Interviewer: The target is a DOG1 domain-containing protein from cotton, Gossypium, possibly just one domain of it. Its sequence is: MMREKEQKSIKEGQRQVGAKLQAINYECGQLRRETNRIIQQTATTQIRLALMFNILKAREEGDFAKAHQLTALLREVVAMDELIAQI

The starting design is a 64-residue minibinder: MKEALLKILDKNKDDFEKDFERIKEKLKNNDSESAKEIKKILKKAKKRHQKLYDYWYDAISKFD

Folding the sequences together gives this model.
């Protein structure tokens, strides 16, 4: 008689701990994805800055063909970055 | 042109710091092994971001 009440209390406690562990695991999974996203955004920004900086250098040197080629590449990178940012 | 580069750099810094602080706050009271790993990754990412910001700020600032 007493053990049935204790068994129900133990099972309820186990269920509550299990639910809390699932919530913690889900939150950590989300936070890991968010952390990876800001790392990726920084890396993408570095590529964009490198292209823009080299476009400016090519224009200053009078190499307008190189500047045009790099501008086309930058447009592709920007389009890709905008797609990634929507995730 | 120089101003456009600085705007992109500063926007990335602002976005990074905003997301960094939000993630850090959500991890503050979490002592799980997964959270400890994420805290280490986040700390390393912040150090790398600061180095990259300083590099580009200096490079862009020296451009005519």
């Amino acid at each position: 008689m007493m053990r049935e009440k204790e068994q129900k209390s133990i099972k309820e406690g186990q269920r509550q701990v299990g639910a809390k562990l699932q919530a913690i695991n889900y939150e950590c999974g989300q936070l890991r994805r968010e952390t990876n996203r800001i790392i990726q955004q920084t890396a993408t920004t570095q590529i964009r800055l490198a292209l823009m900086f080299n476009i400016l250098k090519a224009r200053e040197e009078g190499d307008f063909a190189k500047a045009h080629q790099l501008t086309a590449l930058l447009r592709e990178v920007v389009a890709m970055d905008e797609l990634i940012a929507q995730i | 042109m120089k101003e456009a580069l600085l705007k992109i750099l500063d926007k990335n810094k602002d976005d990074f710091e905003k997301d960094f602080e939000r993630i850090k706050e959500k991890l503050k009271n979490n002592d799980s092994e997964s959270a400890k790993e994420i805290k280490k990754i986040l700390k390393k990412a912040k150090k790398r971001h600061q180095k990259l910001y300083d590099y580009w700020y200096d490079a862009i600032s020296k451009f005519d």

Where does it sit?

Designer: Its two helices lie along the target's helical stretch from Ile24 to Glu60. Every structure and outcome here is a computed prediction, not a laboratory measurement.

Interviewer: Real talk, is L27N/S32T/A35P/F63V bad news for binding?

Designer: Yes, predicted binding suffers badly. Binder Val63 misses target Lys57, which Phe63 reaches, and binder Asn27 only grazes target Leu31, where leucine packs. Proline may also disturb the second helix, but the blame can't be divided.

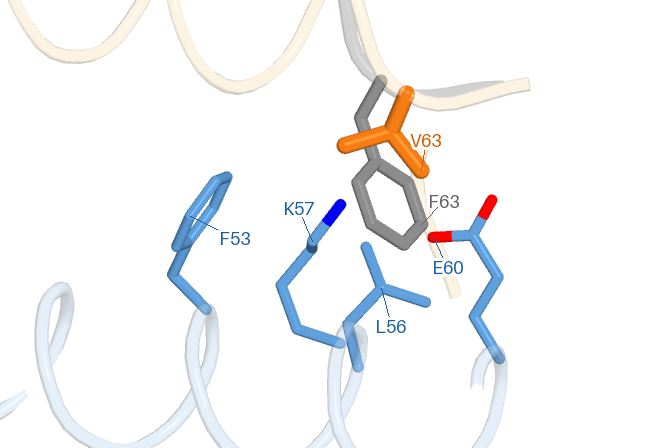
F63V beside target Phe53, Leu56, Lys57 and Glu60, with the old side chain gray, the new orange and target residues blue. Each close-up shows one of several predicted models, with close polar atoms joined by dashes; the text follows the consensus of the predictions, so the two can differ.

Interviewer: What's the binding outcome of F16V/E37D/I60L/F63L?

Designer: A large predicted reduction. Binder Val16 loses the packing on target Ile38, and the shorter Asp37 loses the salt bridge to target Arg32. Binder Leu63 keeps target Leu56 but releases Phe53 and Lys57. Any of these could contribute.

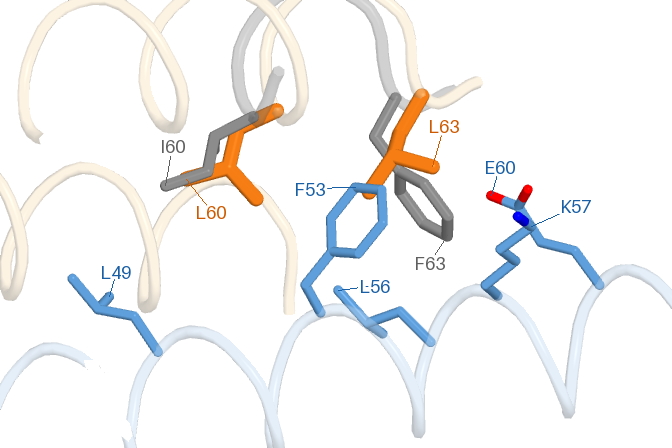
F63L and I60L beside target Leu49, Phe53, Leu56 and Lys57.

Interviewer: Would ordering L5I/F20V give me a better binder?

Designer: No, it's expected to be worse. Binder Leu5 nestles among target Leu49, Met52, Phe53 and Leu56, while isoleucine keeps only Met52, perhaps because it branches nearer the backbone. F20V also removes a light touch on target Ile38.

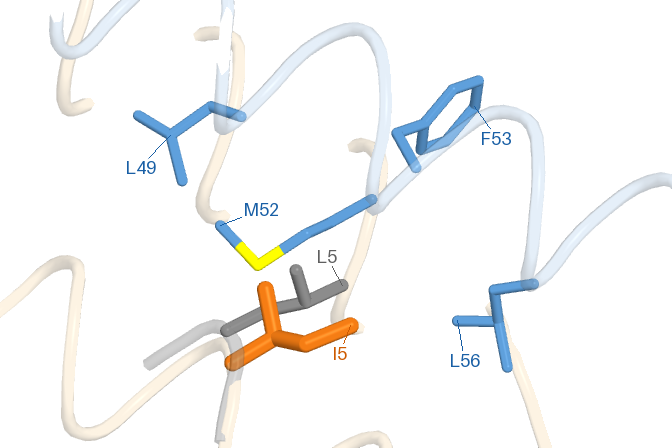
L5I beside target Leu49, Met52, Phe53 and Leu56.

Interviewer: Is binding impaired by S34A/A35V/A45D/F63L?

Designer: Yes, severely in the prediction. This candidate can't be placed reliably, so there are no new contacts to interpret. Binder Ala45 rests against target Ile39, and putting a charge beside that hydrophobic residue is one plausible cause.

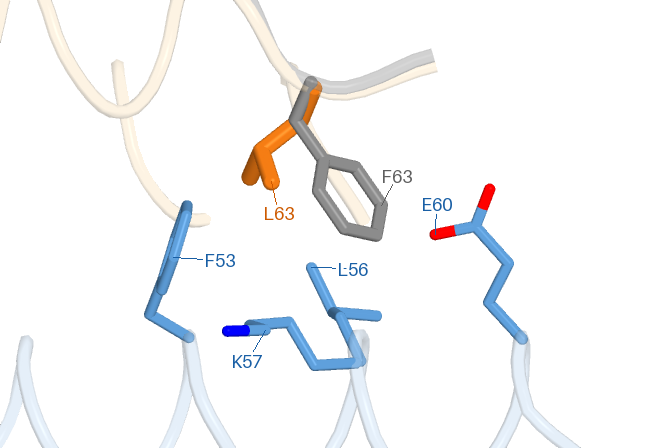
F63L laid onto the earlier pose, beside target Phe53, Leu56 and Lys57.

Interviewer: Say what L5E/N30E does to the interaction.

Designer: It greatly loosens the modelled interaction, leaving no dependable arrangement. Binder Asn30 only brushes target Ile24 and Cys28, so I suspect mainly L5E, which would push a carboxylate into the target's hydrophobic patch.

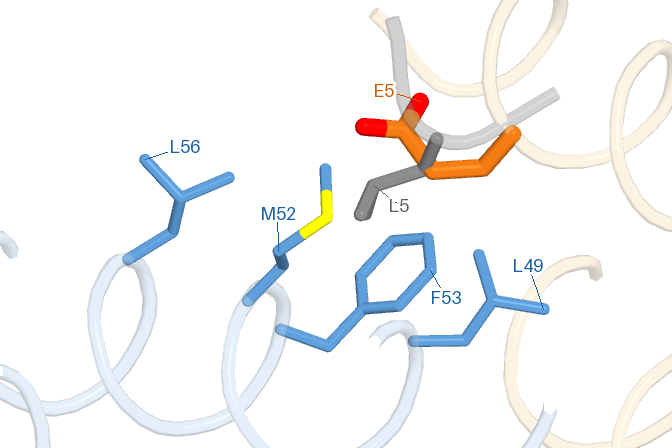
L5E beside target Leu49, Met52, Phe53 and Leu56.

Interviewer: Up, down or flat: how does K26Y/S34V affect binding?

Designer: Predicted binding goes far down. Binder Lys26 lies against target Leu31, and binder Ser34 against target Cys28. A ring or a branched side chain may fit poorly there, but the candidate's placement is too uncertain to tell.

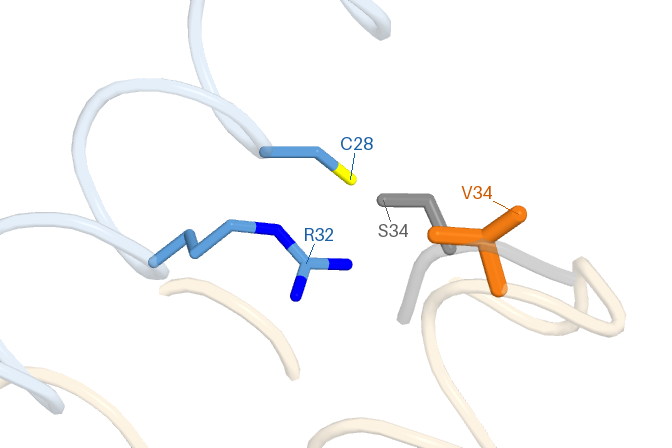
S34V laid onto the earlier pose, beside target Cys28 and Arg32.

Interviewer: Is L5Q/A59G bad news?

Designer: Yes, computed binding suffers. Binder Gln5 still meets target Leu49, Met52 and Phe53, but misses Leu56, and its polar amide probably suits them less. Binder Gly59 gives up alanine's light touch on target Phe53 and may weaken its own helix.

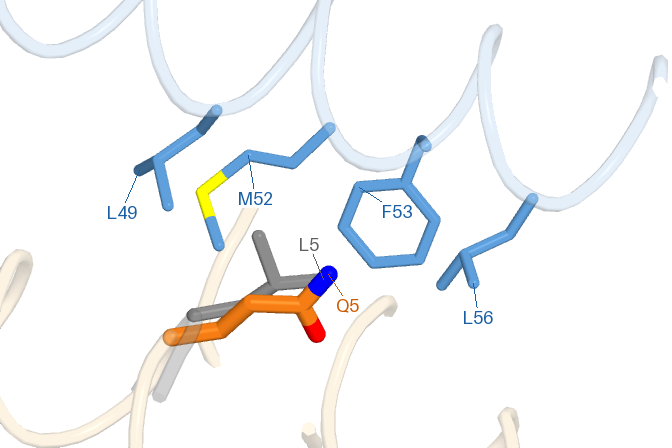
L5Q beside target Leu49, Met52, Phe53 and Leu56.

Interviewer: What's the outcome of K2R/L9A/L27F/S34D?

Designer: A reduction in predicted binding. Binder Phe27 reaches beyond target Leu31 to Glu27 and Gln30, and the binder shifts, picking up target Arg75, Val78 and Ala85. But binder Ile8 and Ala9 leave target Leu49, and binder Leu5 leaves target Phe53 and Leu56. The new contacts apparently don't compensate.

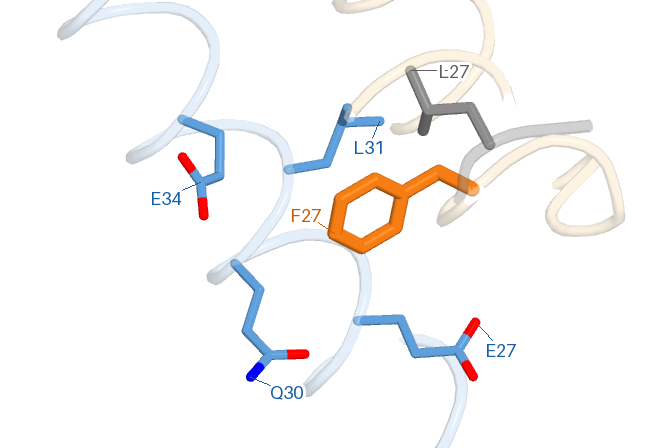
L27F beside target Glu27, Gln30 and Leu31, with the old binder laid onto the new pose.

Interviewer: Would ordering D19A/L52M give me a better binder than I have now?

Designer: Yes, it's predicted to be better, and becomes the best design so far. Binder Met52 keeps leucine's contact with target Gln46 and adds Thr42, plausibly through its longer, flexible chain. Binder Ala19 touches target Ile38 less than aspartate does, but removes a charge beside it and favors a helix. Either could help, and both carry forward.

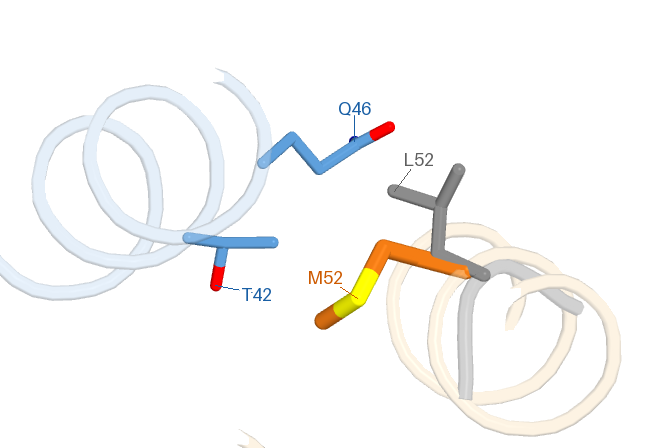
L52M beside target Thr42 and Gln46.

Interviewer: Is binding impaired by adding M1I/N12Y/L27F/N30F?

Designer: Yes, predicted binding is heavily impaired, with no trustworthy placement. Binder Asn12 hydrogen-bonds to target Thr45, and tyrosine may be too large to do likewise. The binder residues covering target Leu56 and Leu31 change too, so the cause stays open.

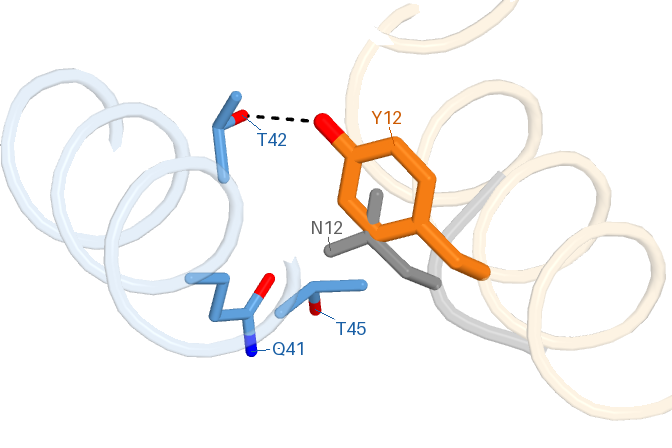
N12Y beside target Gln41, Thr42 and Thr45.

Interviewer: Tell me what K26P/E37D/I41M/F63E does to the interaction.

Designer: Nothing notable; the modelled interaction holds, and the mutations aren't kept. Binder Glu63 trades packing on target Leu56 for a salt bridge to Lys57, though it sits near the target's like-charged Glu60. Binder Met41 settles against target Arg32 and Thr35, Asp37 keeps its salt bridge this time, and Pro26 still meets target Leu31. The gains may offset binder Leu5 losing target Phe53 and Leu56.

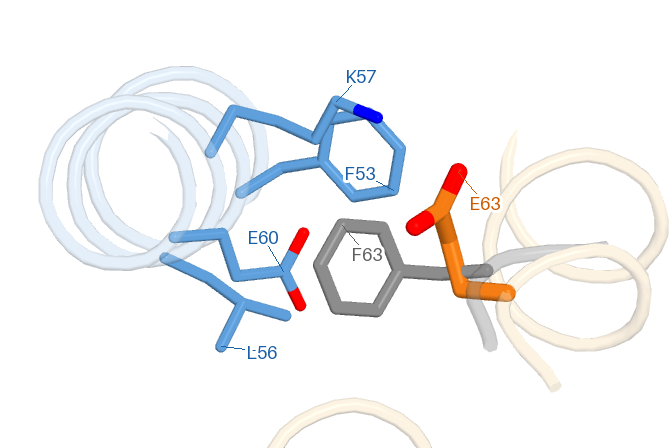
F63E beside target Phe53, Leu56, Lys57 and Glu60.

Interviewer: Up, down or flat for N12H/K26R/N30L/S34Q?

Designer: Up, by prediction, making this the best design so far. Binder His12 keeps the hydrogen bond to target Thr45, adds one to Thr42 and lies against Gln41. Binder Arg26 stays on target Leu31 while its broad charged tip bridges Glu27 and Glu34, although binder Arg22 loses its own bridge to Glu34. Binder Leu30 meets target Glu27, and binder Gln34, longer than serine, hydrogen-bonds to target Asn25. Extra reach may be the common benefit, but no mutation earns the credit alone.

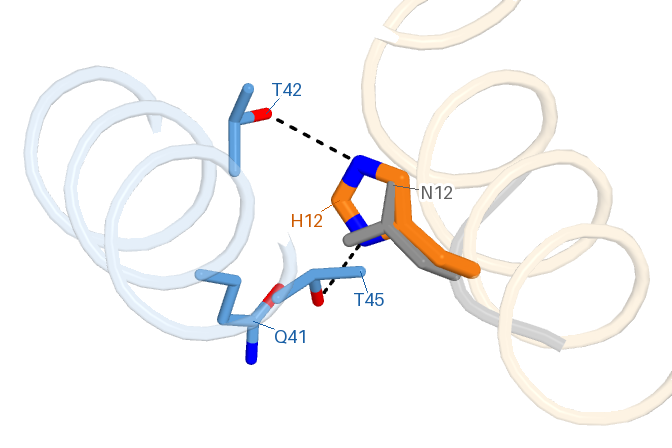
N12H beside target Gln41, Thr42 and Thr45.

Interviewer: Frankly, is K11S/F63L bad news?

Designer: No, the prediction is neutral, so the best design so far stands. Binder position 11 has no lasting contact either way. Binder Leu63 keeps target Phe53 while releasing Leu56, Lys57 and Glu60, suggesting those contacts are dispensable here.

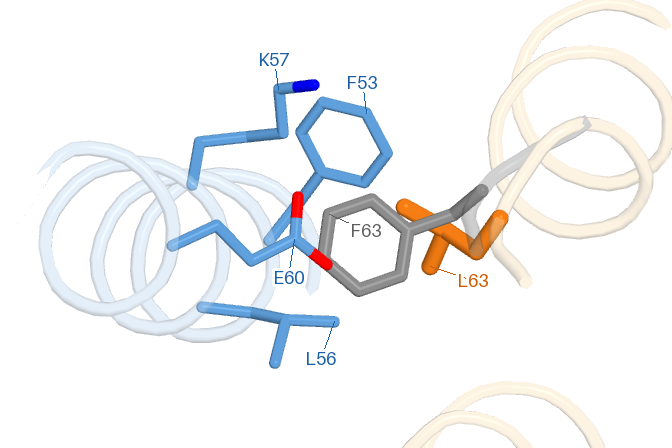
F63L beside target Phe53, Leu56, Lys57 and Glu60.

Interviewer: What's the binding outcome of L42Q/A59D?

Designer: A computed reduction. Binder Gln42 swaps packing on target Thr35 for a hydrogen bond, and binder Asp59 sets a charge against target Phe53. Binder Met52 also loses target Thr42 and Thr45. The new polar groups may not repay the cost of shedding water.

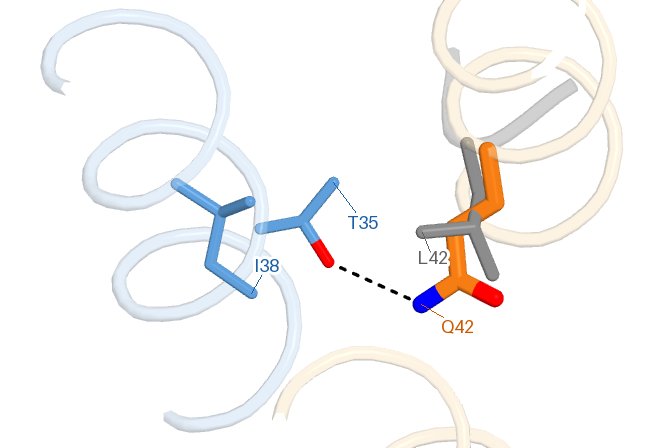
L42Q beside target Thr35 and Ile38.

Interviewer: Would ordering A4N/L5K/R26L/H49F get me a better binder?

Designer: No, it's expected to be far worse, and has no convincing placement. Leucine can't make binder Arg26's salt bridges to target Glu27 and Glu34, and L5K would bring a charge into the hydrophobic patch. Both are reasonable suspects.

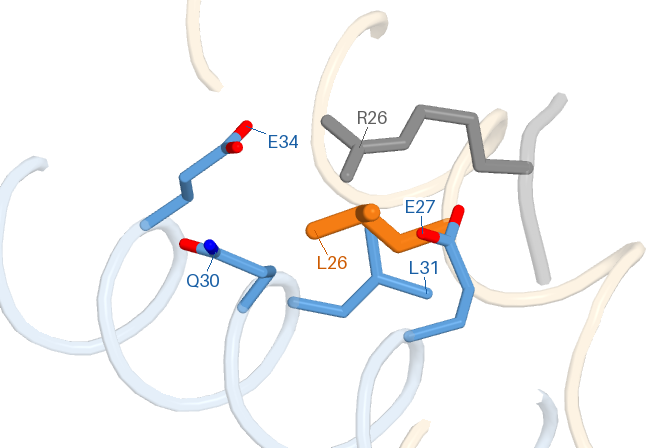
R26L laid onto the earlier pose, beside target Glu27, Leu31 and Glu34.

Interviewer: Is binding impaired by I8V/F63L?

Designer: No, predicted binding is preserved, though the candidate isn't adopted. Binder Val8 keeps target Leu49 and Met52 and adds Arg48, while binder Leu63 keeps target Phe53 and Leu56 but loses Lys57 and Glu60. Smaller hydrophobic residues seem adequate at both positions.

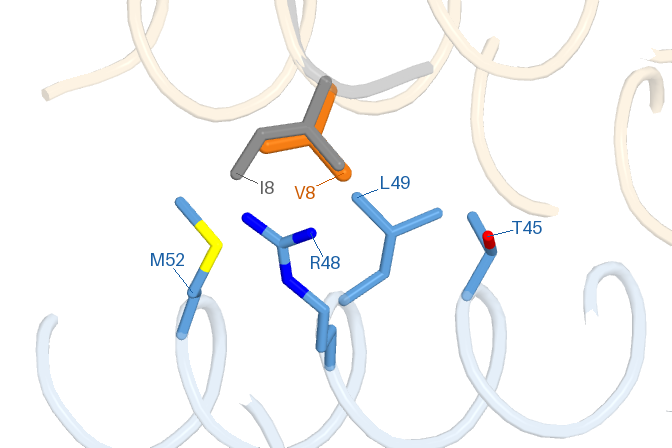
I8V beside target Arg48, Leu49 and Met52.

Interviewer: Which design comes out best overall?

Designer: The one combining D19A/L52M with N12H/K26R/N30L/S34Q. Its interface is confidently modelled, and it is predicted to bind far better than the start. Its sequence is: MKEALLKILDKHKDDFEKAFERIKERLKNLDSEQAKEIKKILKKAKKRHQKMYDYWYDAISKFD

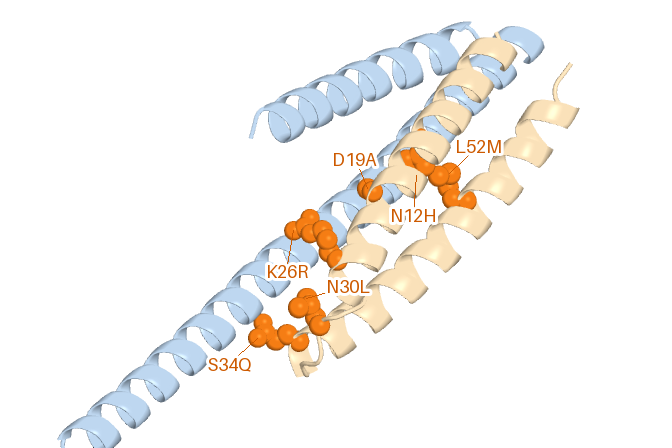
The final complex, with the target pale blue, the binder pale orange and side chains that differ from the start as orange spheres.

Interviewer: What does this target want from a binder?

Designer: The predictions favor hydrophobic cover over target Leu49, Met52, Phe53 and Leu56, supplied by binder Leu5 with Ile8, Leu9, Trp56, Ala59 and Phe63. Every candidate replacing Leu5 fares worse, whereas binder positions 8 and 63 can accept smaller residues. Along the middle, they favor nonpolar binder side chains: Phe16 on target Ile38, Leu42 on Thr35, Ala45 on Ile39 and Met52 across Thr42, Thr45 and Gln46, with alanine at binder position 19.

They favor polar groups that reach matching partners: binder His12 to target Thr42 and Thr45, binder Arg26 to target Glu27 and Glu34, and binder Gln34 to target Asn25. Nearby, binder Leu30 rests on target Glu27, and binder Glu37 pairs with target Arg32.

They argue against charges at binder positions 5, 45 and 59, and against giving up the hydrophobic patch for contacts elsewhere. Because the mutations come in groups, each single-position preference remains an inference.